Minibinder mutants against a bacterial DUF6985 protein

A phenylalanine in a helix near the C-terminus was the most distinctive residue of this site on a bacterial DUF6985 domain-containing protein. The site also took in several strands and loops, with a mix of aromatic and acidic side chains. All structures and binding outcomes described here were computed predictions, not measurements.

Target sequence: MYNVEKCQYPEIVTDDFFKYTSKRVSGFAGLQIRDGACGGRSSSKKSDGTVHFCCDKDLETEVFFDVIKWVEQNAQDILDLSLASFEEVYWEMRDLIIESLIDEHPDDVVPSISGYKDLKALCGVVAVHIKGSGTTTKPRFGIEFGCNWEDEHGAGVSFNGLDIIESGYASDAFDFE

Starting binder sequence: VEEELEEFEEEAERLEEAASSADPEDARELKRLARELVRRFEAFAEENGIEPIEARRVRYLIEKLLREVDKRAR

Folding the sequences together gives this model.
Amino acid sequence: MYNVEKCQYPEIVTDDFFKYTSKRVSGFAGLQIRDGACGGRSSSKKSDGTVHFCCDKDLETEVFFDVIKWVEQNAQDILDLSLASFEEVYWEMRDLIIESLIDEHPDDVVPSISGYKDLKALCGVVAVHIKGSGTTTKPRFGIEFGCNWEDEHGAGVSFNGLDIIESGYASDAFDFE
Amino acid sequence: VEEELEEFEEEAERLEEAASSADPEDARELKRLARELVRRFEAFAEENGIEPIEARRVRYLIEKLLREVDKRAR
């Protein structure tokens, strides 16, 4: 009888192209919950840190889980780096949104911020996309966000370990190698 | 439900393929069609309680489509 190990991961779901699972990542708690199939709708409730993880179907499942664990262990750093990478584009988009608003208060959607950490209240993780081109100690992955300042294209960051490779639209979190 | 998701995937793929060789005038029409596809898909997903993880392939294809039509419409 083997009862030393307890499964920490939810059951993996596989389709024709991808494997995916959900896991609570406490370092991602307090973000928006992004609802809808494309992550374009925000909820008034804050996330408890539960996020969807995804990889290509042919990525080894053990590697997938090892990278998930790595992301959990580094989640606060990943989030801080991601939010910091959005700060400049946030101000640019806020200026454009303010110019286009007629009957709305911009501070309800794109408020003035004191620093990048204030962006935590204005976005949420849609998915974490894990790639096979990294390693389990320096993984290659992307974080897909829904956000208040770009509802059509979202926001996305790709990493090699803790090094940001690209910060841009949501597709920059998954449309790479 | 799976059958409908496959229809969304196919339409997104067709629109992206058309956009990849479109001139700006045609790309602007394809952008309108892409936005309509997104609205239909979001309505379908909401009506059927489809979570993002269940529609990952459709979401992936739609974002690729939107990026391509934006690029070509400029």
């Amino acid at each position: 009888m083997y009862n030393v190990e307890k499964c920490q991961y939810p059951e993996i779901v596989t389709d024709d192209f991808f494997k995916y699972t959900s896991k609570r990542v406490s370092g991602f708690a307090g973000l928006q919950i992004r609802d809808g199939a494309c992550g374009g709708r925000s909820s008034s409730k804050k996330s408890d840190g539960t996020v969807h993880f995804c990889c290509d179907k042919d990525l080894e499942t053990e590697v997938f889980f090892d990278v998930i664990k790595w992301v959990e262990q580094n989640a606060q750093d990943i989030l801080d780096l991601s939010l910091a990478s959005f700060e400049e584009v946030y101000w640019e988009m806020r200026d454009l949104i303010i110019e286009s608003l007629i009957d709305e208060h911009p501070d309800d959607v794109v408020p003035s911020i004191s620093g990048y950490k204030d962006l935590k209240a204005l976005c949420g993780v849609v998915a974490v996309h894990i790639k096979g081109s990294g390693t389990t100690t320096k993984p290659r992955f992307g974080i897909e966000f829904g956000c208040n300042w770009e509802d059509e294209h979202g926001a996305g960051v790709s990493f090699n370990g803790l090094d940001i490779i690209e910060s841009g639209y949501a597709s920059d979190a998954f449309d790479f190698e | 439900v799976e059958e409908e998701l496959e229809e969304f995937e196919e339409e997104a793929e067709r629109l992206e393929e058309a956009a990849s060789s479109a001139d700006p005038e045609d790309a602007r029409e394809l952008k309108r069609l892409a936005r309509e596809l997104v609205r239909r898909f979001e309505a379908f997903a909401e009506e059927n309680g489809i979570e993002p993880i269940e529609a990952r392939r459709v979401r992936y294809l739609i974002e690729k489509l939107l990026r391509e039509v934006d690029k070509r419409a400029r």

The starting design, a helical minibinder of 74 residues, had no reliable pose on the target. Each mutant was made from the best design so far, called the template, and compared with it. All changes were in the binder.

The first mutant carried p.Lys64Val and p.Arg67Ile in helix 3, where neither old residue had contacts that could be assigned. Predicted binding was about the same. Trading these basic side chains for hydrophobic ones still gave no reliable pose, and the starting design remained the template.

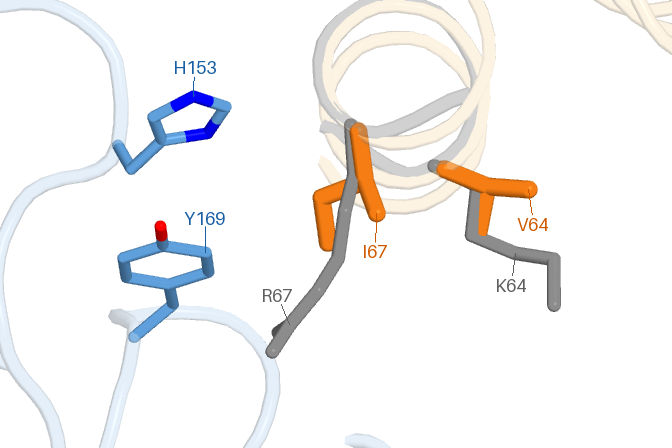
p.Arg67Ile and p.Lys64Val near target His153 and Tyr169, with the old binder laid onto the new pose, old side chains in gray, new ones in orange and target residues in blue. The close-ups each come from a single predicted structure, whose polar contacts are dashed; the text follows the consensus of the predictions, so the two can differ.

The next mutant combined p.Lys31Tyr in helix 2, p.Pro52Tyr in the following loop and p.Lys64Ile in helix 3, again with no known contacts to lose. It was predicted to boost binding and became the template. Binder Tyr52 lay against target His52, Val126, Ala127 and Glu144 and hydrogen-bonded to His129 and Glu144, while Tyr31 and Ile64 made no consistent contact. A ring tipped with a hydroxyl plausibly suited this partly polar patch, although its effect was not isolated.

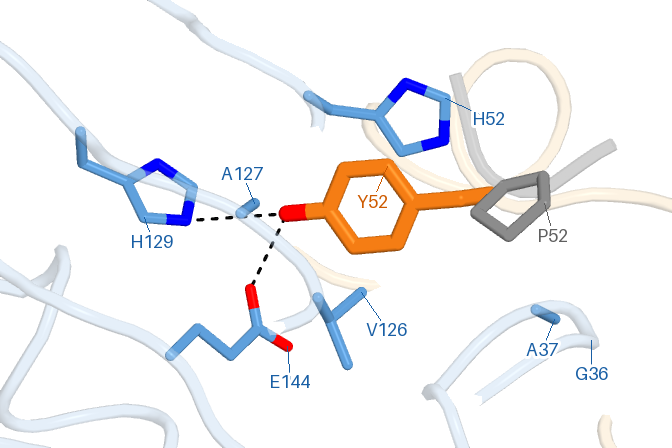
p.Pro52Tyr with target His52, Val126, Ala127, His129 and Glu144.

In helix 3, p.Arg59Asn replaced an arginine that touched target Cys38 and formed a salt bridge with Glu144, and p.Glu63Met replaced a glutamate lying against target Ser171 and Phe174. The pair was predicted to boost binding and was carried forward. Asn59 only grazed the target, but Met63 rested on Phe174. Binder Ile64 also reached that ring, Arg67 hydrogen-bonded to target Ser171 and Asp70 met target His153, while binder Tyr52 and Arg56 lost some packing. Methionine probably made a better neighbor for the ring than a carboxylate, though the changes were not tested apart.

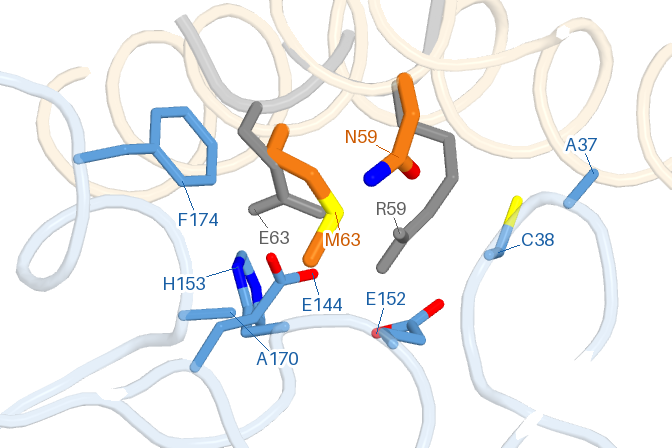
p.Glu63Met and p.Arg59Asn with target Ala37, Cys38, Glu144 and Phe174, the old binder laid onto the new pose.

The change p.Leu66Ala shortened a helix 3 residue that brushed target Glu152 and His153. It was predicted to diminish binding and was dropped. Ala66 only brushed His153, and binder Arg67 lost its hydrogen bond to target Ser171, although binder Glu42 gained one to the backbone of target Ala37. The leucine may have helped position the helix despite its light contact.

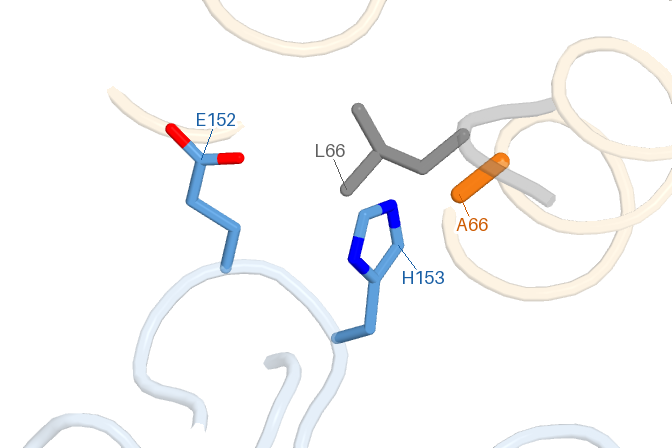
p.Leu66Ala beside target Glu152 and His153.

The loop then received p.Tyr52Leu and p.Glu54Asp. Binder Tyr52 had lain against target His52, Val126 and Ala127 and hydrogen-bonded to Glu144, whereas binder Glu54 had only skimmed target Tyr2. This mutant was predicted to diminish binding greatly and was discarded. No reliable pose remained. Losing the ring and hydroxyl was the likelier cause, but the shorter acid could have contributed.

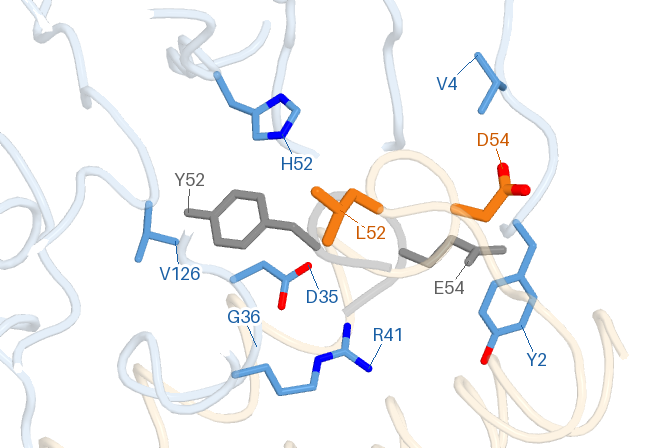
p.Tyr52Leu and p.Glu54Asp with target Tyr2, Asp35, Gly36, His52 and Val126.

On its own, p.Tyr60Thr replaced a helix 3 ring that contacted target Phe18 and Phe174. A large boost in binding was predicted, and the mutant became the template. Thr60 kept only the Phe174 contact, and binder Glu68 came near the like-charged target Asp175, so the contacts did not explain the gain. Tyrosine may have been too bulky to let the helix settle against the target.

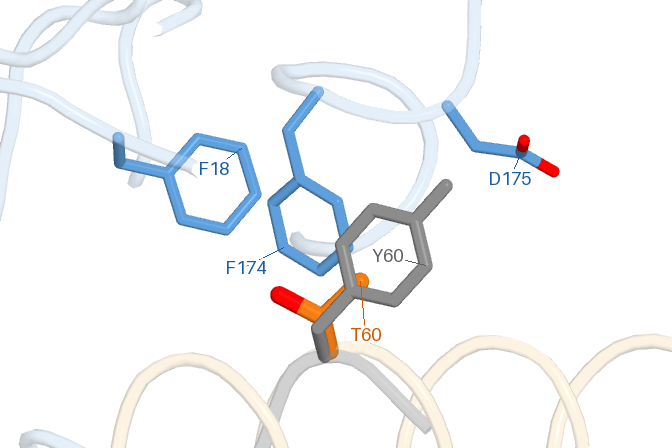
p.Tyr60Thr with target Phe18, Phe174 and Asp175.

Another mutant paired p.Glu42Gln in helix 2 with p.Arg74Leu at the C-terminus, where the old residues lightly touched target Cys38 and Tyr169, respectively. It was predicted to diminish binding sharply and was not kept. Gln42 met target Ala37 and Cys38 and hydrogen-bonded to the Asp151 backbone, while Leu74 made no lasting contact. Binder Val38 and Arg39 engaged target Glu152, but binder Tyr31 lost a hydrogen bond to it and Arg67 left target Tyr169. The new helix 2 contacts may have come at the expense of helix 3.

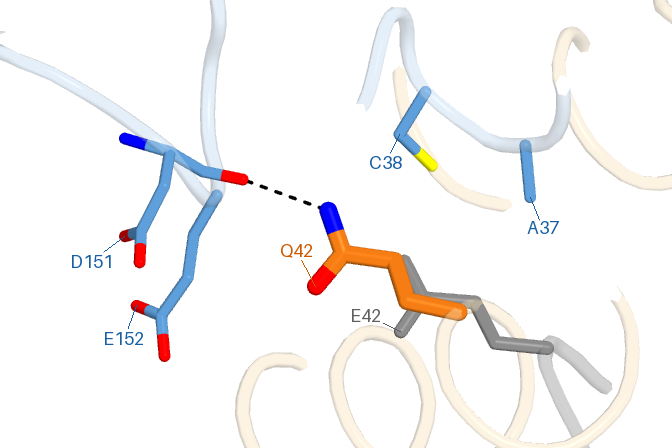
p.Glu42Gln with target Ala37, Cys38, Asp151 and Glu152.

Next came p.Tyr31Ser and p.Arg56Leu. Binder Tyr31 had hydrogen-bonded to target Glu152, and Arg56, early in helix 3, had lain against target Phe18, Tyr20 and His129, hydrogen-bonding to the last. Together the changes were predicted to boost binding, and both entered the template. Ser31 had no stable contact, while Leu56 nestled against target Phe18 and Cys54. Binder Ile53 also reached Cys54, and Tyr52 shifted from target His52 and Ala127 toward Gly36 and Ala37. Leucine probably fitted this largely nonpolar patch better, though the serine could share the credit.

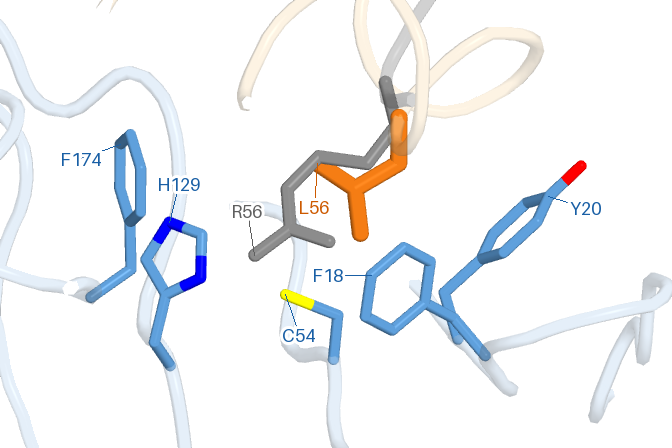
p.Arg56Leu with target Phe18, Tyr20, Cys54 and His129.

The changes p.Glu9Met in helix 1 and p.Glu51Lys in the loop replaced peripheral acids, the former grazing target Phe17 and the latter target Asp35, Arg41 and His52. Predicted binding hardly moved, and the template stayed. Met9 settled on Phe17 and Lys51 merely brushed Asp35, which suggested that these edge contacts counted for little.

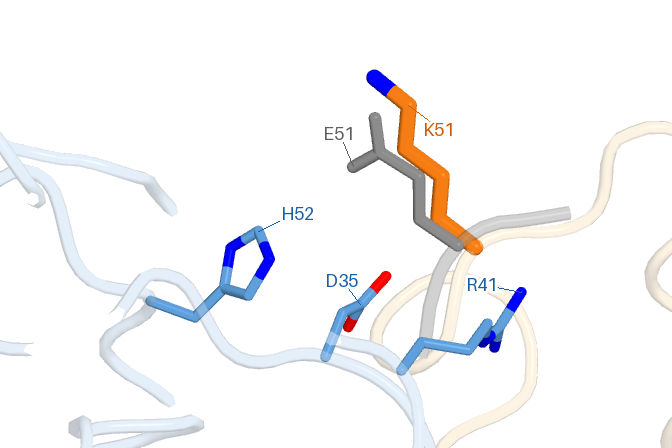
p.Glu51Lys near target Asp35, Arg41 and His52.

One mutant combined p.Ile50Glu, p.Glu51Asn and p.Arg67His. The two loop residues had made only glancing contacts, both including target Arg41. Binder Arg67 had lain against target Tyr169, hydrogen-bonded to Ser171 and formed salt bridges with Asp172 and Asp175. The combination was predicted to diminish binding severely and was set aside. It had no reliable pose. Histidine, shorter and mostly uncharged, was probably a poor partner for the aspartates, but the loop changes could also have been responsible.

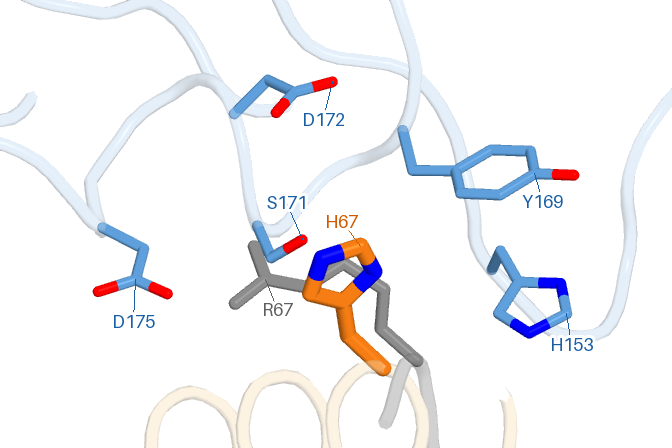
p.Arg67His with target Tyr169, Ser171, Asp172 and Asp175.

Helix 3 then took p.Arg57Val, p.Asn59Tyr and p.Thr60Ile. Binder Arg57 had rested on target Phe17 and Phe18, Asn59 had skimmed target Ala37, and Thr60 had touched target Phe174. Binding was predicted to stay level, so the changes were not kept. Val57 held both phenylalanines, Tyr59 covered target Gly36 and Ala37, and Ile60 added Phe18. Binder Tyr52 and Ile53 lost their contacts with target Ala37 and Cys54, respectively, perhaps cancelling any benefit.

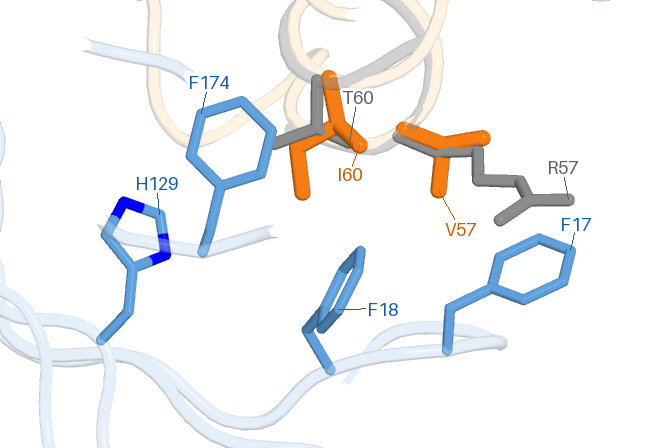
p.Arg57Val and p.Thr60Ile with target Phe17, Phe18, His129 and Phe174.

In another mutant, p.Ile53Phe enlarged a loop residue lying against target Tyr20, His52 and Cys54, and p.Arg67Lys replaced the arginine that bridged target Asp172 and Asp175. No clear shift in binding was predicted, and the template was retained. Phe53 kept the isoleucine's partners and added target Ala127, while Lys67 held target Tyr169 and Asp172. Binder Tyr52 and Arg57 lost some packing. The patch seemed to have room for a ring without rewarding it.

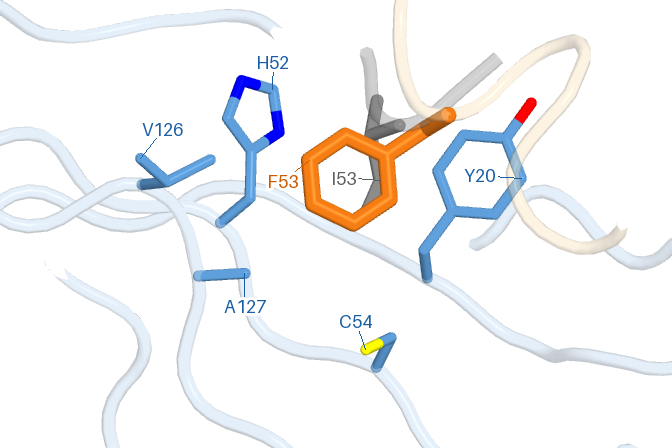
p.Ile53Phe with target Tyr20, His52, Cys54, Val126 and Ala127.

The change p.Arg67Lys was also made alone, replacing the arginine's contacts with target Tyr169, Ser171, Asp172 and Asp175. It left predicted binding essentially unchanged, and arginine stayed. Lysine again kept Tyr169 and the Asp172 salt bridge but lost the rest. A long, positive side chain therefore appeared to be enough.

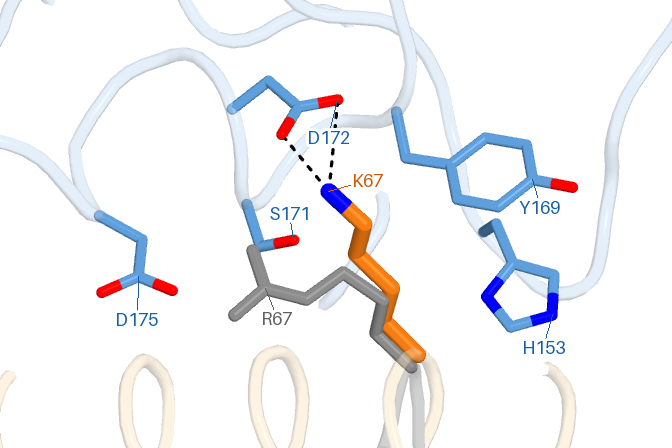
p.Arg67Lys with target Tyr169, Ser171, Asp172 and Asp175.

A further mutant carried p.Tyr52Asn, p.Arg57Val and p.Ile62Met. Binder Tyr52 had covered target Gly36, Ala37, Val126 and Glu144, hydrogen-bonding to the last. Arg57 had rested on target Phe17 and Phe18, and Ile62, in helix 3, on target Ala37. Binding was predicted to diminish steeply, and the mutant was dropped. Asn52 hydrogen-bonded to target Asp35 and Gly36 but no longer reached Val126 or Glu144. Val57 kept its partners and added target Tyr2, Met62 made no dependable contact, and binder Arg67 left target Tyr169. Since Val57 had been tolerated earlier, suspicion fell on positions 52 and 62.

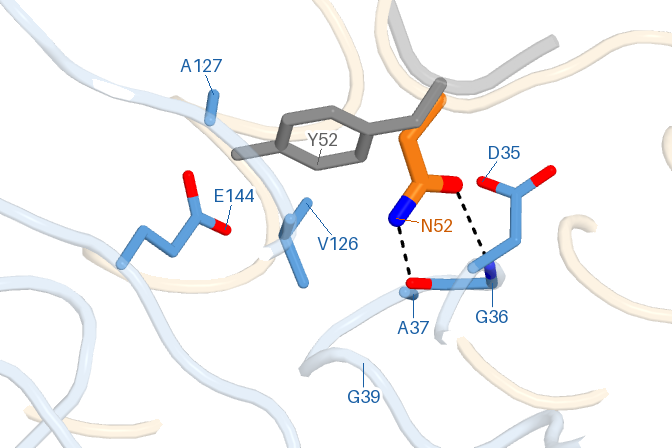
p.Tyr52Asn with target Asp35, Gly36, Ala37, Val126 and Glu144.

The single change p.Leu56Glu replaced the leucine resting on target Phe18 and Cys54. It was predicted to diminish binding greatly and was not adopted. Glu56 still touched both, along with target Tyr20, but its charge sat near target Glu144. Binder Tyr52 no longer lay against Glu144, nor Ile53 against Cys54. A carboxylate in a nonpolar patch beside another acid was probably costly, even with the side chain still in contact.

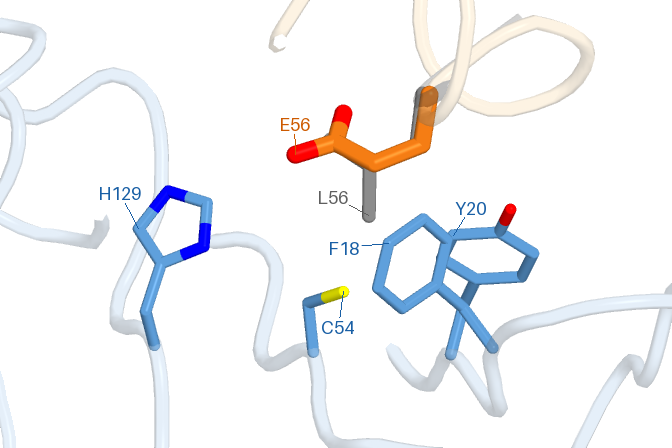
p.Leu56Glu with target Phe18, Tyr20, Cys54 and His129.

The same leucine was replaced by p.Leu56Asn, together with p.Arg35Asp in helix 2, where the arginine formed a salt bridge with target Glu152. The pair was predicted to diminish binding markedly, leaving the template in place. Binder Asp35 now faced Glu152 with a like charge, and Asn56 left target Phe18 and Cys54 to hydrogen-bond with Tyr20. Binder Tyr52 moved off target Gly36 and Ala37 and lost its hydrogen bond to Glu144. Repulsion, lost nonpolar packing or both could have been responsible.

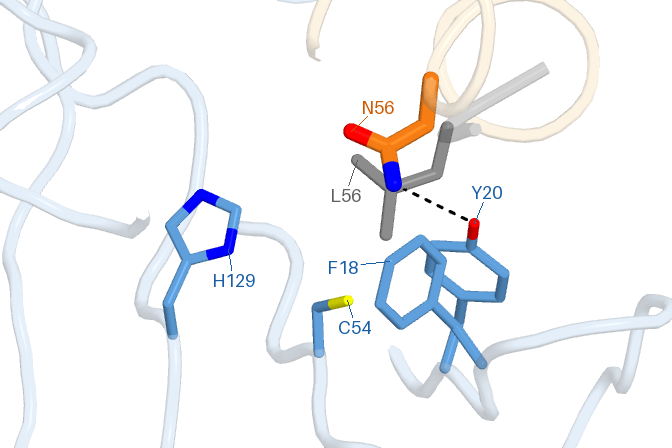
p.Leu56Asn with target Phe18, Tyr20, Cys54 and His129.

The change p.Glu54Gln neutralized a loop residue that just reached target Tyr20. Binding was predicted to be much the same, and the glutamate stayed. Gln54 touched Tyr20 just as lightly, and binder Ile53 slipped off target Cys54. The charge here seemed to matter little.

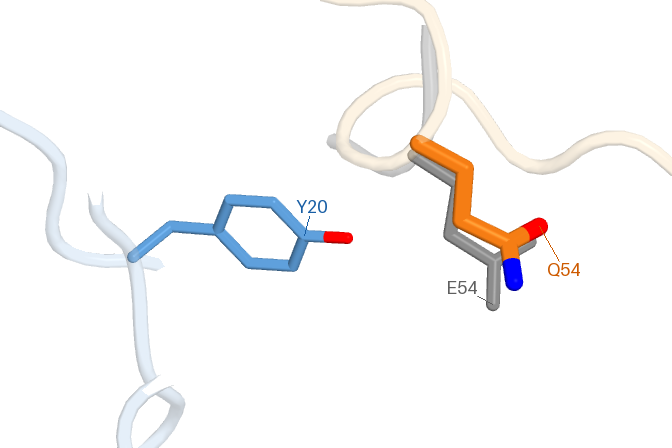
p.Glu54Gln beside target Tyr20.

Another mutant combined p.Tyr52Met, p.Glu54Asp and p.Arg67Gly. Binder Tyr52 had spanned target Gly36, Ala37, Val126 and Glu144, Glu54 had brushed target Tyr20, and Arg67 had engaged target Tyr169, Ser171, Asp172 and Asp175. This set was predicted to diminish binding heavily and was discarded. Met52 and Gly67 only grazed the target and Asp54 made no regular contact, while binder Ile53 and Ile62 lost packing too. Both ends of the interface probably lost their hold, and glycine may also have loosened the helix.

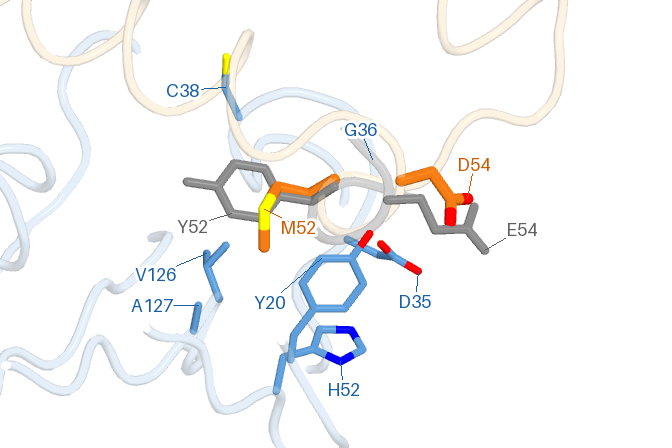
p.Tyr52Met and p.Glu54Asp with target Tyr20, Asp35, Gly36, His52 and Val126.

The best design overall was the template established by p.Tyr31Ser and p.Arg56Leu. Relative to the start, it carried p.Lys31Ser, p.Pro52Tyr, p.Arg56Leu, p.Arg59Asn, p.Tyr60Thr, p.Glu63Met and p.Lys64Ile. These changes together were predicted to boost binding greatly, and the modelled interface was confident.

Final binder sequence: VEEELEEFEEEAERLEEAASSADPEDARELSRLARELVRRFEAFAEENGIEYIEALRVNTLIMILLREVDKRAR

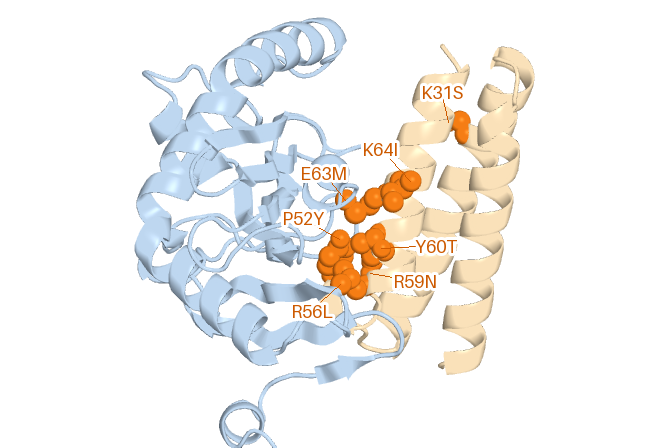
The final complex, with the target in pale blue, the binder in pale orange and side chains that differ from the start as orange spheres.

The predictions favored an interface carried by helix 3 and the loop before it. In the loop, they favored tyrosine at binder position 52, lying over target Gly36, Ala37 and Val126 and hydrogen-bonding to Glu144. Every mutant that replaced it fared far worse, though each carried other changes. Hydrophobic side chains suited position 53, against target Tyr20, His52 and Cys54, and position 56, where leucine met target Phe18 and Cys54. Arginine or valine at 57 covered target Phe17 and Phe18.

Around target Phe174, the predictions favored a compact residue such as threonine at binder position 60, with methionine at 63 and isoleucine at 64. Isoleucine at 62 met target Ala37, and leucine did better than alanine at 66. The acidic edge was matched by arginine or lysine at 67, facing target Asp172, and by arginine at 35, facing target Glu152. The predictions argued against tyrosine at 60 and glutamate at 56 and, less directly, against asparagine at 56, aspartate at 35 and histidine or glycine at 67.